# Mutating a nanobody against a flavodoxin fold protein

The target is a flavodoxin fold family protein from Gammaproteobacteria.

Target sequence: MAQRRKLGGKKLILSFTTGAPQALYTADGFFGHAIEEYLLPFETTARLCNLELLAPVYTCGISYADRDADKIAQQKTLAREHAARLIARLNTLVE

Starting nanobody, numbered sequentially along the chain: QVQLVESGGGLVQPGRSLRLSCAASGYTDNFYRMAWYRQAPGKQRELVASIYLSGLTNYADSVKGRFTISRDNGKNTVYLQMNSLKPEDTAVYYCNVNNSNYWGQGTQVTVSS

The two are predicted to dock like this:
Amino acid sequence: MAQRRKLGGKKLILSFTTGAPQALYTADGFFGHAIEEYLLPFETTARLCNLELLAPVYTCGISYADRDADKIAQQKTLAREHAARLIARLNTLVE
Amino acid sequence: QVQLVESGGGLVQPGRSLRLSCAASGYTDNFYRMAWYRQAPGKQRELVASIYLSGLTNYADSVKGRFTISRDNGKNTVYLQMNSLKPEDTAVYYCNVNNSNYWGQGTQVTVSS
């Protein structure tokens, strides 16, 4: 009989970026849906695996299409800030 | 441990209103998702309404326009304003946080003449 492994009591944090700006993720925006609506499949996965779903860490508007030097620098700053937020969140889970 | 305490249920006539509250404790941070579920005798627990930190809300079709979910993040408390109550709303109401397996005792809502 295979030993069961349970993820019960563990936490799930999603980390992601989008190319499109956050303003497009509204009922009136181009996509017609808030970011949280795109997370529904992960909520179902968390429920099936007995995981608590915590607030995601996400950053919108990181797109390769912006080739201007100032825009590229801004994109890199956003990516570094995203990583810092994720690391900070992970550190709270260790302690 | 997360602890959930539901309150505000009661016996009311059709067409009346009730306001449910759920105090959640056990975290230092605000909960990402807070929600109300209900379970009538012999039925599965079903989602009634949910609310995220962003303010996004979702409602079951059977309660849209009659129920309003809200949250007070300073108190880690979620509310359900239930207007125009119908006999079909009779159930034990439970709150939930972060899509977790933590459940309180629930609060009974009975709508009957």

All structures and binding outcomes here are computer predictions, not measurements.

## N98A

Q: The starting nanobody is our first template, the design a mutant must beat. Would N98A, in CDR3, disrupt binding to the target?

A: Yes, binding is predicted to weaken. The binder's N98 hydrogen-bonds to target E52, rests against E52 and L53, and pairs its backbone with that of L53. With alanine, no reliable binding pose emerges. Alanine can still form backbone hydrogen bonds, so the loss of the side-chain amide and its packing is the likelier cause.

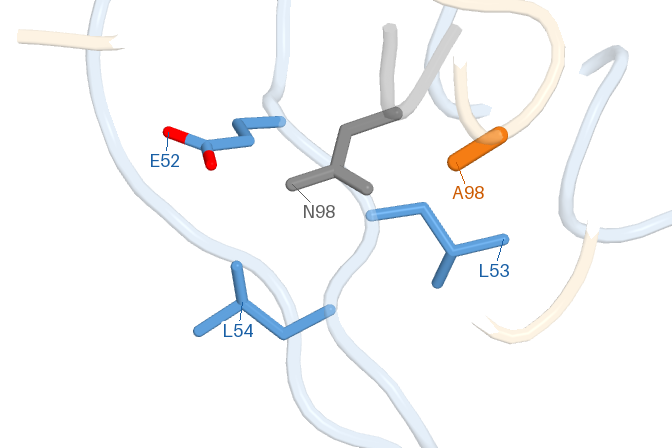
N98A beside target E52, L53 and L54, with the old side chain gray, the new one orange and target residues blue. Each close-up shows one of several predicted models, with close polar atoms joined by dashes; the text counts only contacts that most of the models share.

## Y32L

Q: Would the CDR1 mutant Y32L be preferred over the template for engaging the target?

A: No, the template is predicted to bind better. Its Y32 lies against target E36 and the loop residues L54, A55 and P56, whereas the mutant has no convincing placement. Leucine is hydrophobic, but probably cannot cover this patch as a broad, flat ring does.

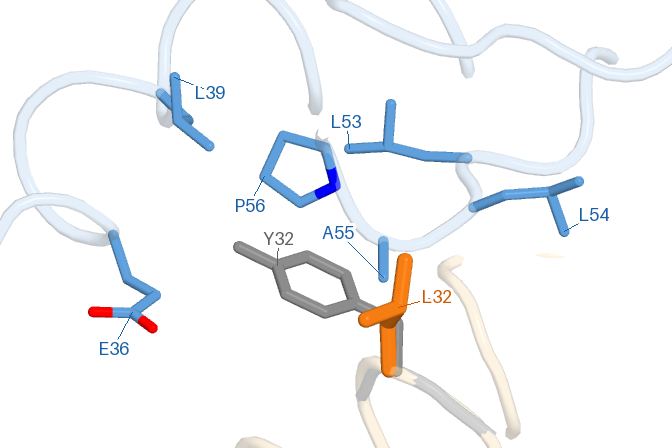
Y32L, overlaid on the template's pose, with target E36, L39, L53, L54, A55 and P56.

## R33Y

Q: Does R33Y, also in CDR1, favor binding or disfavor it?

A: It disfavors it, according to the prediction. The binder's R33 forms a salt bridge with target E43, though it also sits near the like charge of target R47. Tyrosine removes both the attraction and the repulsion, and the complex becomes uncertain. The salt bridge seems worth more than the repulsion costs.

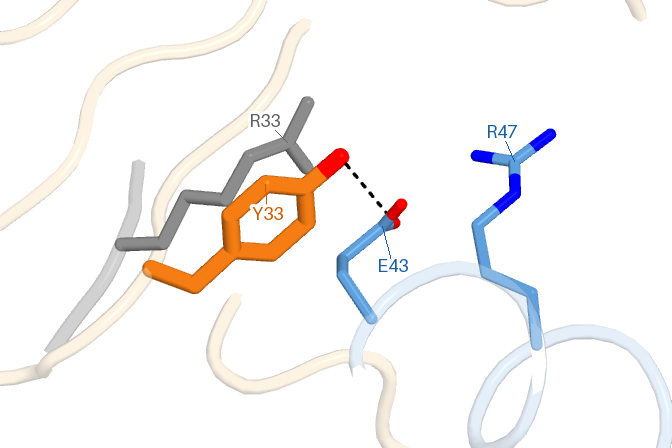
R33Y with target E43 and R47.

## Y52F

Q: Would Y52F, in CDR2, disrupt binding?

A: No, predicted binding looks undisturbed. The binder's Y52 packs against target E36 and E43 and hydrogen-bonds to E43. Phenylalanine lacks the hydroxyl and leans on target L40 instead. Nearby, binder R33 gains packing with target E43, and binder L56 with target E37. The hydroxyl appears dispensable while the ring remains, but a tie leaves the template unchanged.

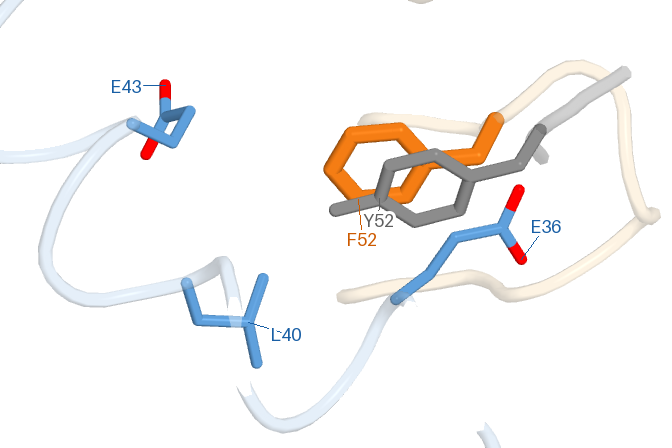
Y52F with target E36, L40 and E43.

## N98Q

Q: Would the N98Q mutant be preferred over the template?

A: No, the template is expected to bind better. Glutamine keeps the amide but carries it one carbon farther out, and the asparagine's contacts with target E52 and L53 give way to an unresolved pose. Together with N98A, this suggests that the site needs both a polar group and the right length.

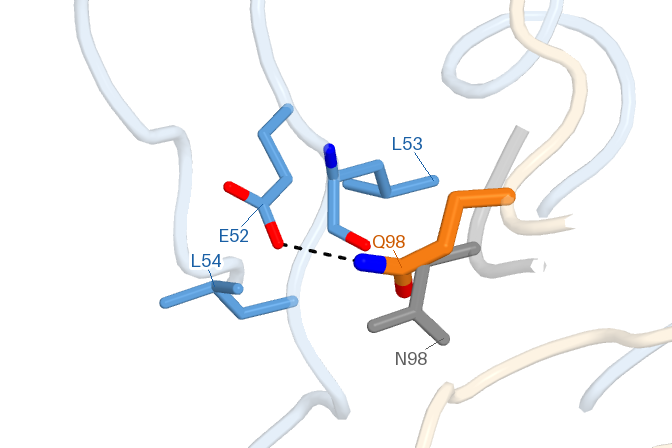
N98Q with target E52, L53 and L54.

## Y52D

Q: Does Y52D favor binding or disfavor it?

A: It strongly disfavors predicted binding. The ring that lay against target E36 and E43 becomes a short carboxylate, and no dependable pose is found. The mutation probably costs twice, by removing the packing surface and by bringing a negative charge toward acidic neighbors.

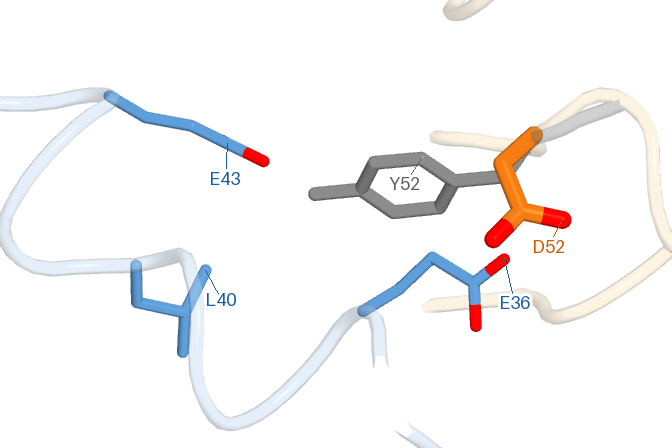
Y52D, overlaid on the template's pose, with target E36, L40 and E43.

## D29E

Q: Would D29E, in CDR1, disrupt binding?

A: No, it enhances predicted binding. The binder's D29 has no lasting contact with the target, while E29 packs against target R89 and forms a salt bridge with it. The extra carbon plausibly brings the same charge within reach. Binder N99 loses its hydrogen bond to target R47, yet the mutant comes out ahead and becomes the template.

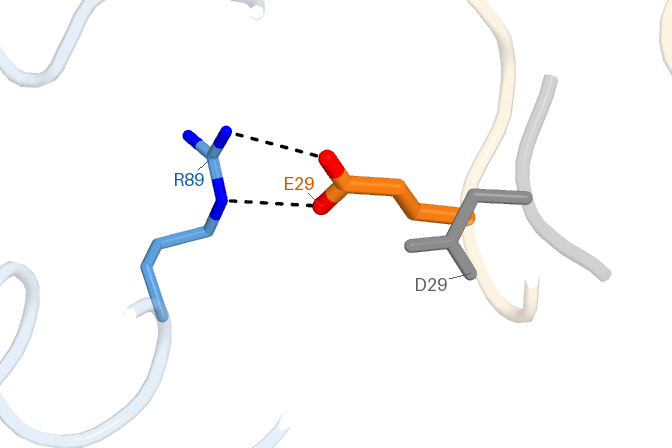
D29E with target R89.

## E29S

Q: Would the E29S mutant be preferred over this new template?

A: No, the template is predicted to bind far better. Short, neutral serine cannot reproduce the salt bridge and packing with target R89, and the mutant has no well-defined pose. Since aspartate also does less well than glutamate, reach and negative charge may both matter here.

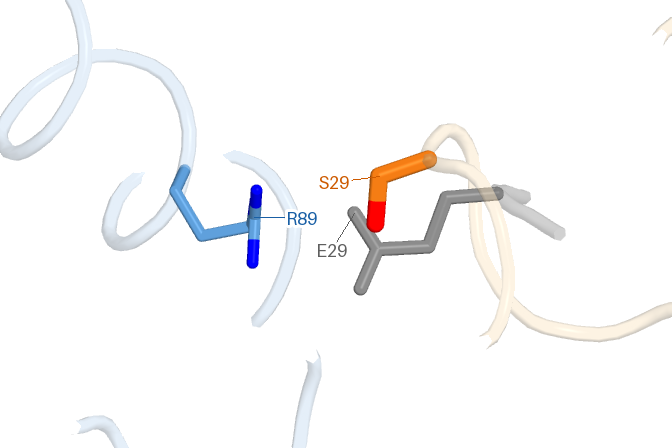
E29S with target R89.

## R33G

Q: Does R33G favor binding or disfavor it?

A: It disfavors it in the model. The salt bridge to target E43 disappears, and glycine makes no stable contact in its place. Binder Y52 also loses its packing against target E36. New hydrogen bonds, from binder Y37 to target R47 and from binder N99 to the backbone of target A46, do not compensate. With both tyrosine and glycine falling short, the missing positive charge is a likely common cause.

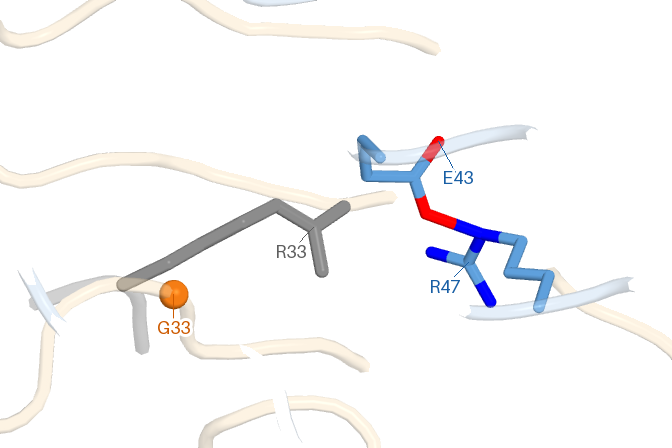
R33G with target E43 and R47.

## N58L

Q: Would N58L, in CDR2, disrupt binding?

A: No, it is predicted to enhance binding. The binder's N58 has no persistent contact, but leucine packs against target E37, whose side chain offers nonpolar carbons as well as a charge. Binder L56 also settles against target A34 and E36, and binder Y37 hydrogen-bonds to target R47, while binder S100 loses packing with target E52. The gain may come from these wider adjustments as much as from the leucine itself. N58L joins D29E in the template.

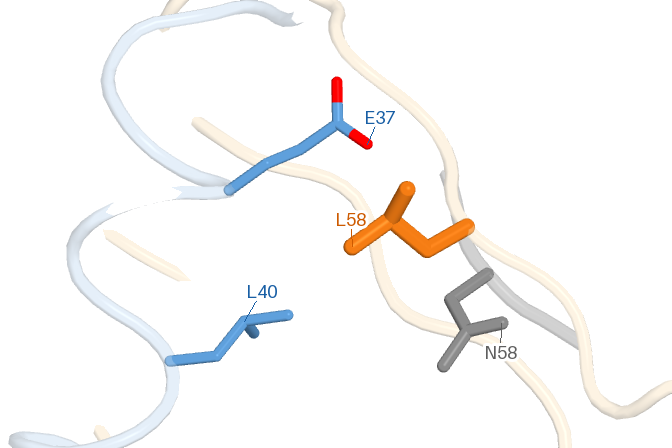
N58L with target E37 and L40.

## Y27F

Q: Would the CDR1 mutant Y27F be preferred over the template?

A: No, neither is predicted to bind better. The binder's Y27 packs against target E52 and hydrogen-bonds to it, whereas phenylalanine only grazes target K11, E52 and L54. The hydrogen bond apparently contributes little. The template keeps its tyrosine.

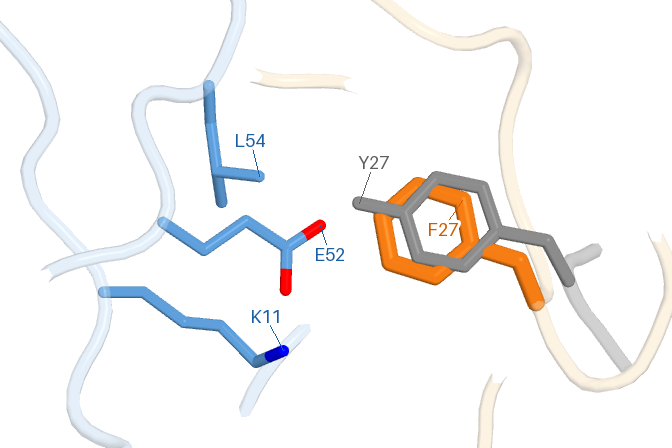
Y27F with target K11, E52 and L54.

## Y52L

Q: Does Y52L favor binding or disfavor it?

A: It disfavors predicted binding by a wide margin. Leucine still touches target E36 but loses the tyrosine's packing and hydrogen bond with E43. The rest of CDR2 changes too: binder S54 loses its hydrogen bond to target E36, L56 trades target A34 for E37, and L58 loses E37. Because phenylalanine is tolerated, the likely need is for a flat ring that also supports its neighbors, which hydrophobicity alone does not supply.

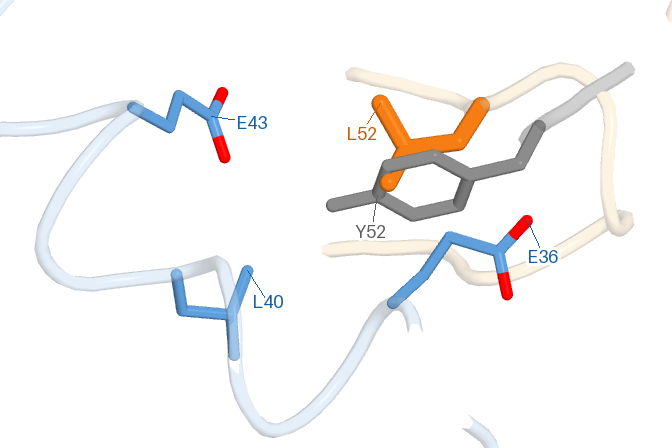
Y52L with target E36, L40 and E43.

## N96D

Q: Would N96D, at the base of CDR3, disrupt binding?

A: No, binding is predicted to improve. The binder's N96 only brushes target R47, while aspartate forms a salt bridge with it. The side chains are nearly identical in size, so the added charge probably explains the gain, which comes despite binder N101 losing its packing against target N50. The template now carries D29E, N58L and N96D.

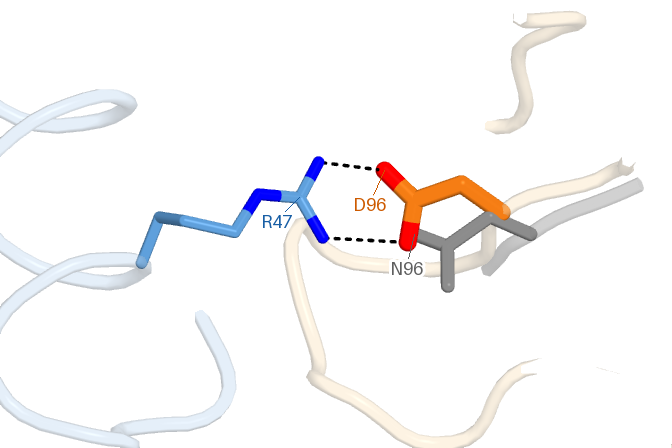
N96D with target R47.

## Y27I

Q: Would the Y27I mutant be preferred over the template?

A: No, the two are expected to bind about equally. The tyrosine's hydrogen bond to target E52 is lost, and isoleucine makes no regular contact. With both hydroxyl and ring removable, binder position 27 seems to bear little of the load. The template is unchanged.

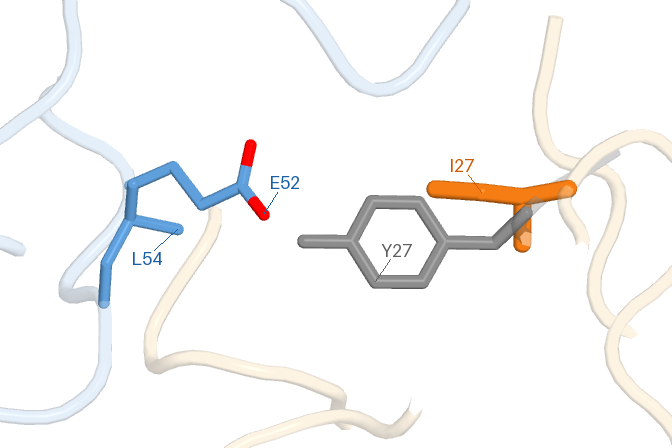
Y27I with target E52 and L54.

## L58N

Q: Does L58N, which restores the original residue, favor binding or disfavor it?

A: Neither, it seems, as predicted binding is about the same. Asparagine gives up the leucine's packing against target E37, and binder R33 and L56 lose packing with target E43 and A34, respectively. In exchange, binder Y27 and S100 pack against target E52, and binder E29 recovers a salt bridge to target R89 that had lapsed in the template. These shifts may cancel out. Leucine's earlier advantage is thus not reproduced with D96 present, although the template retains L58.

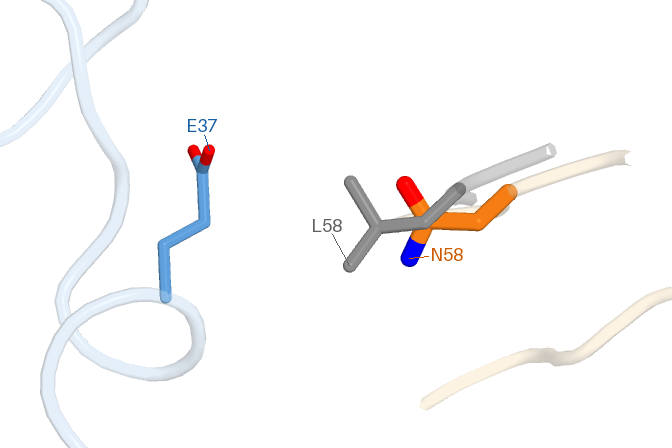
L58N with target E37.

## Y52R

Q: Would Y52R disrupt binding?

A: Yes, predicted binding is severely disrupted. Arginine forms a salt bridge with target E43, but the ring's packing against E36 and E43 is gone. As with Y52L, binder L56 trades target A34 for E37 and binder L58 loses E37. New contacts between binder S54 and target E36 do not rescue it. Even a complementary charge appears to be no substitute for the aromatic ring, and the template stands.

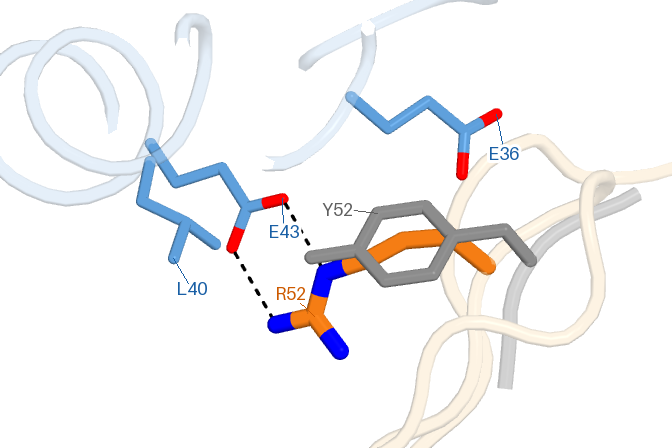
Y52R with target E36, L40 and E43.

## The final design

The best design carries D29E, N58L and N96D. It is predicted to bind far better than the starting nanobody, with moderate confidence in the modelled interface.

Final sequence: QVQLVESGGGLVQPGRSLRLSCAASGYTENFYRMAWYRQAPGKQRELVASIYLSGLTLYADSVKGRFTISRDNGKNTVYLQMNSLKPEDTAVYYCDVNNSNYWGQGTQVTVSS

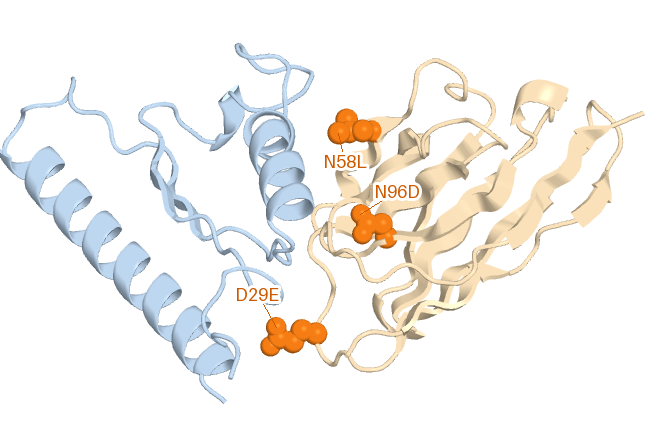
The whole final complex, with the target pale blue, the binder pale orange and the side chains that differ from the start as orange spheres.

## What this target wants from a binder

The predictions favor aromatic rings against the target's helix and adjoining loop. Binder Y32 covers target E36 and the stretch from L53 to P56, while binder Y52 lies against target E36 and E43. Phenylalanine also serves at position 52. At binder position 98, asparagine is favored for its fit against target E52 and L53.

They also favor well-placed opposite charges: binder R33 for target E43, and binder D96 for target R47. Glutamate is the best residue tried at binder position 29, although its salt bridge to target R89 comes and goes and is not a steady part of the final interface. Leucine at binder position 58 helps in one background and is neutral in another, and position 27 accepts tyrosine, phenylalanine or isoleucine.

In the binder, the predictions argue against replacing either key ring with leucine, putting aspartate or arginine at position 52, removing the charge at 33, putting serine at 29, or shortening or lengthening N98.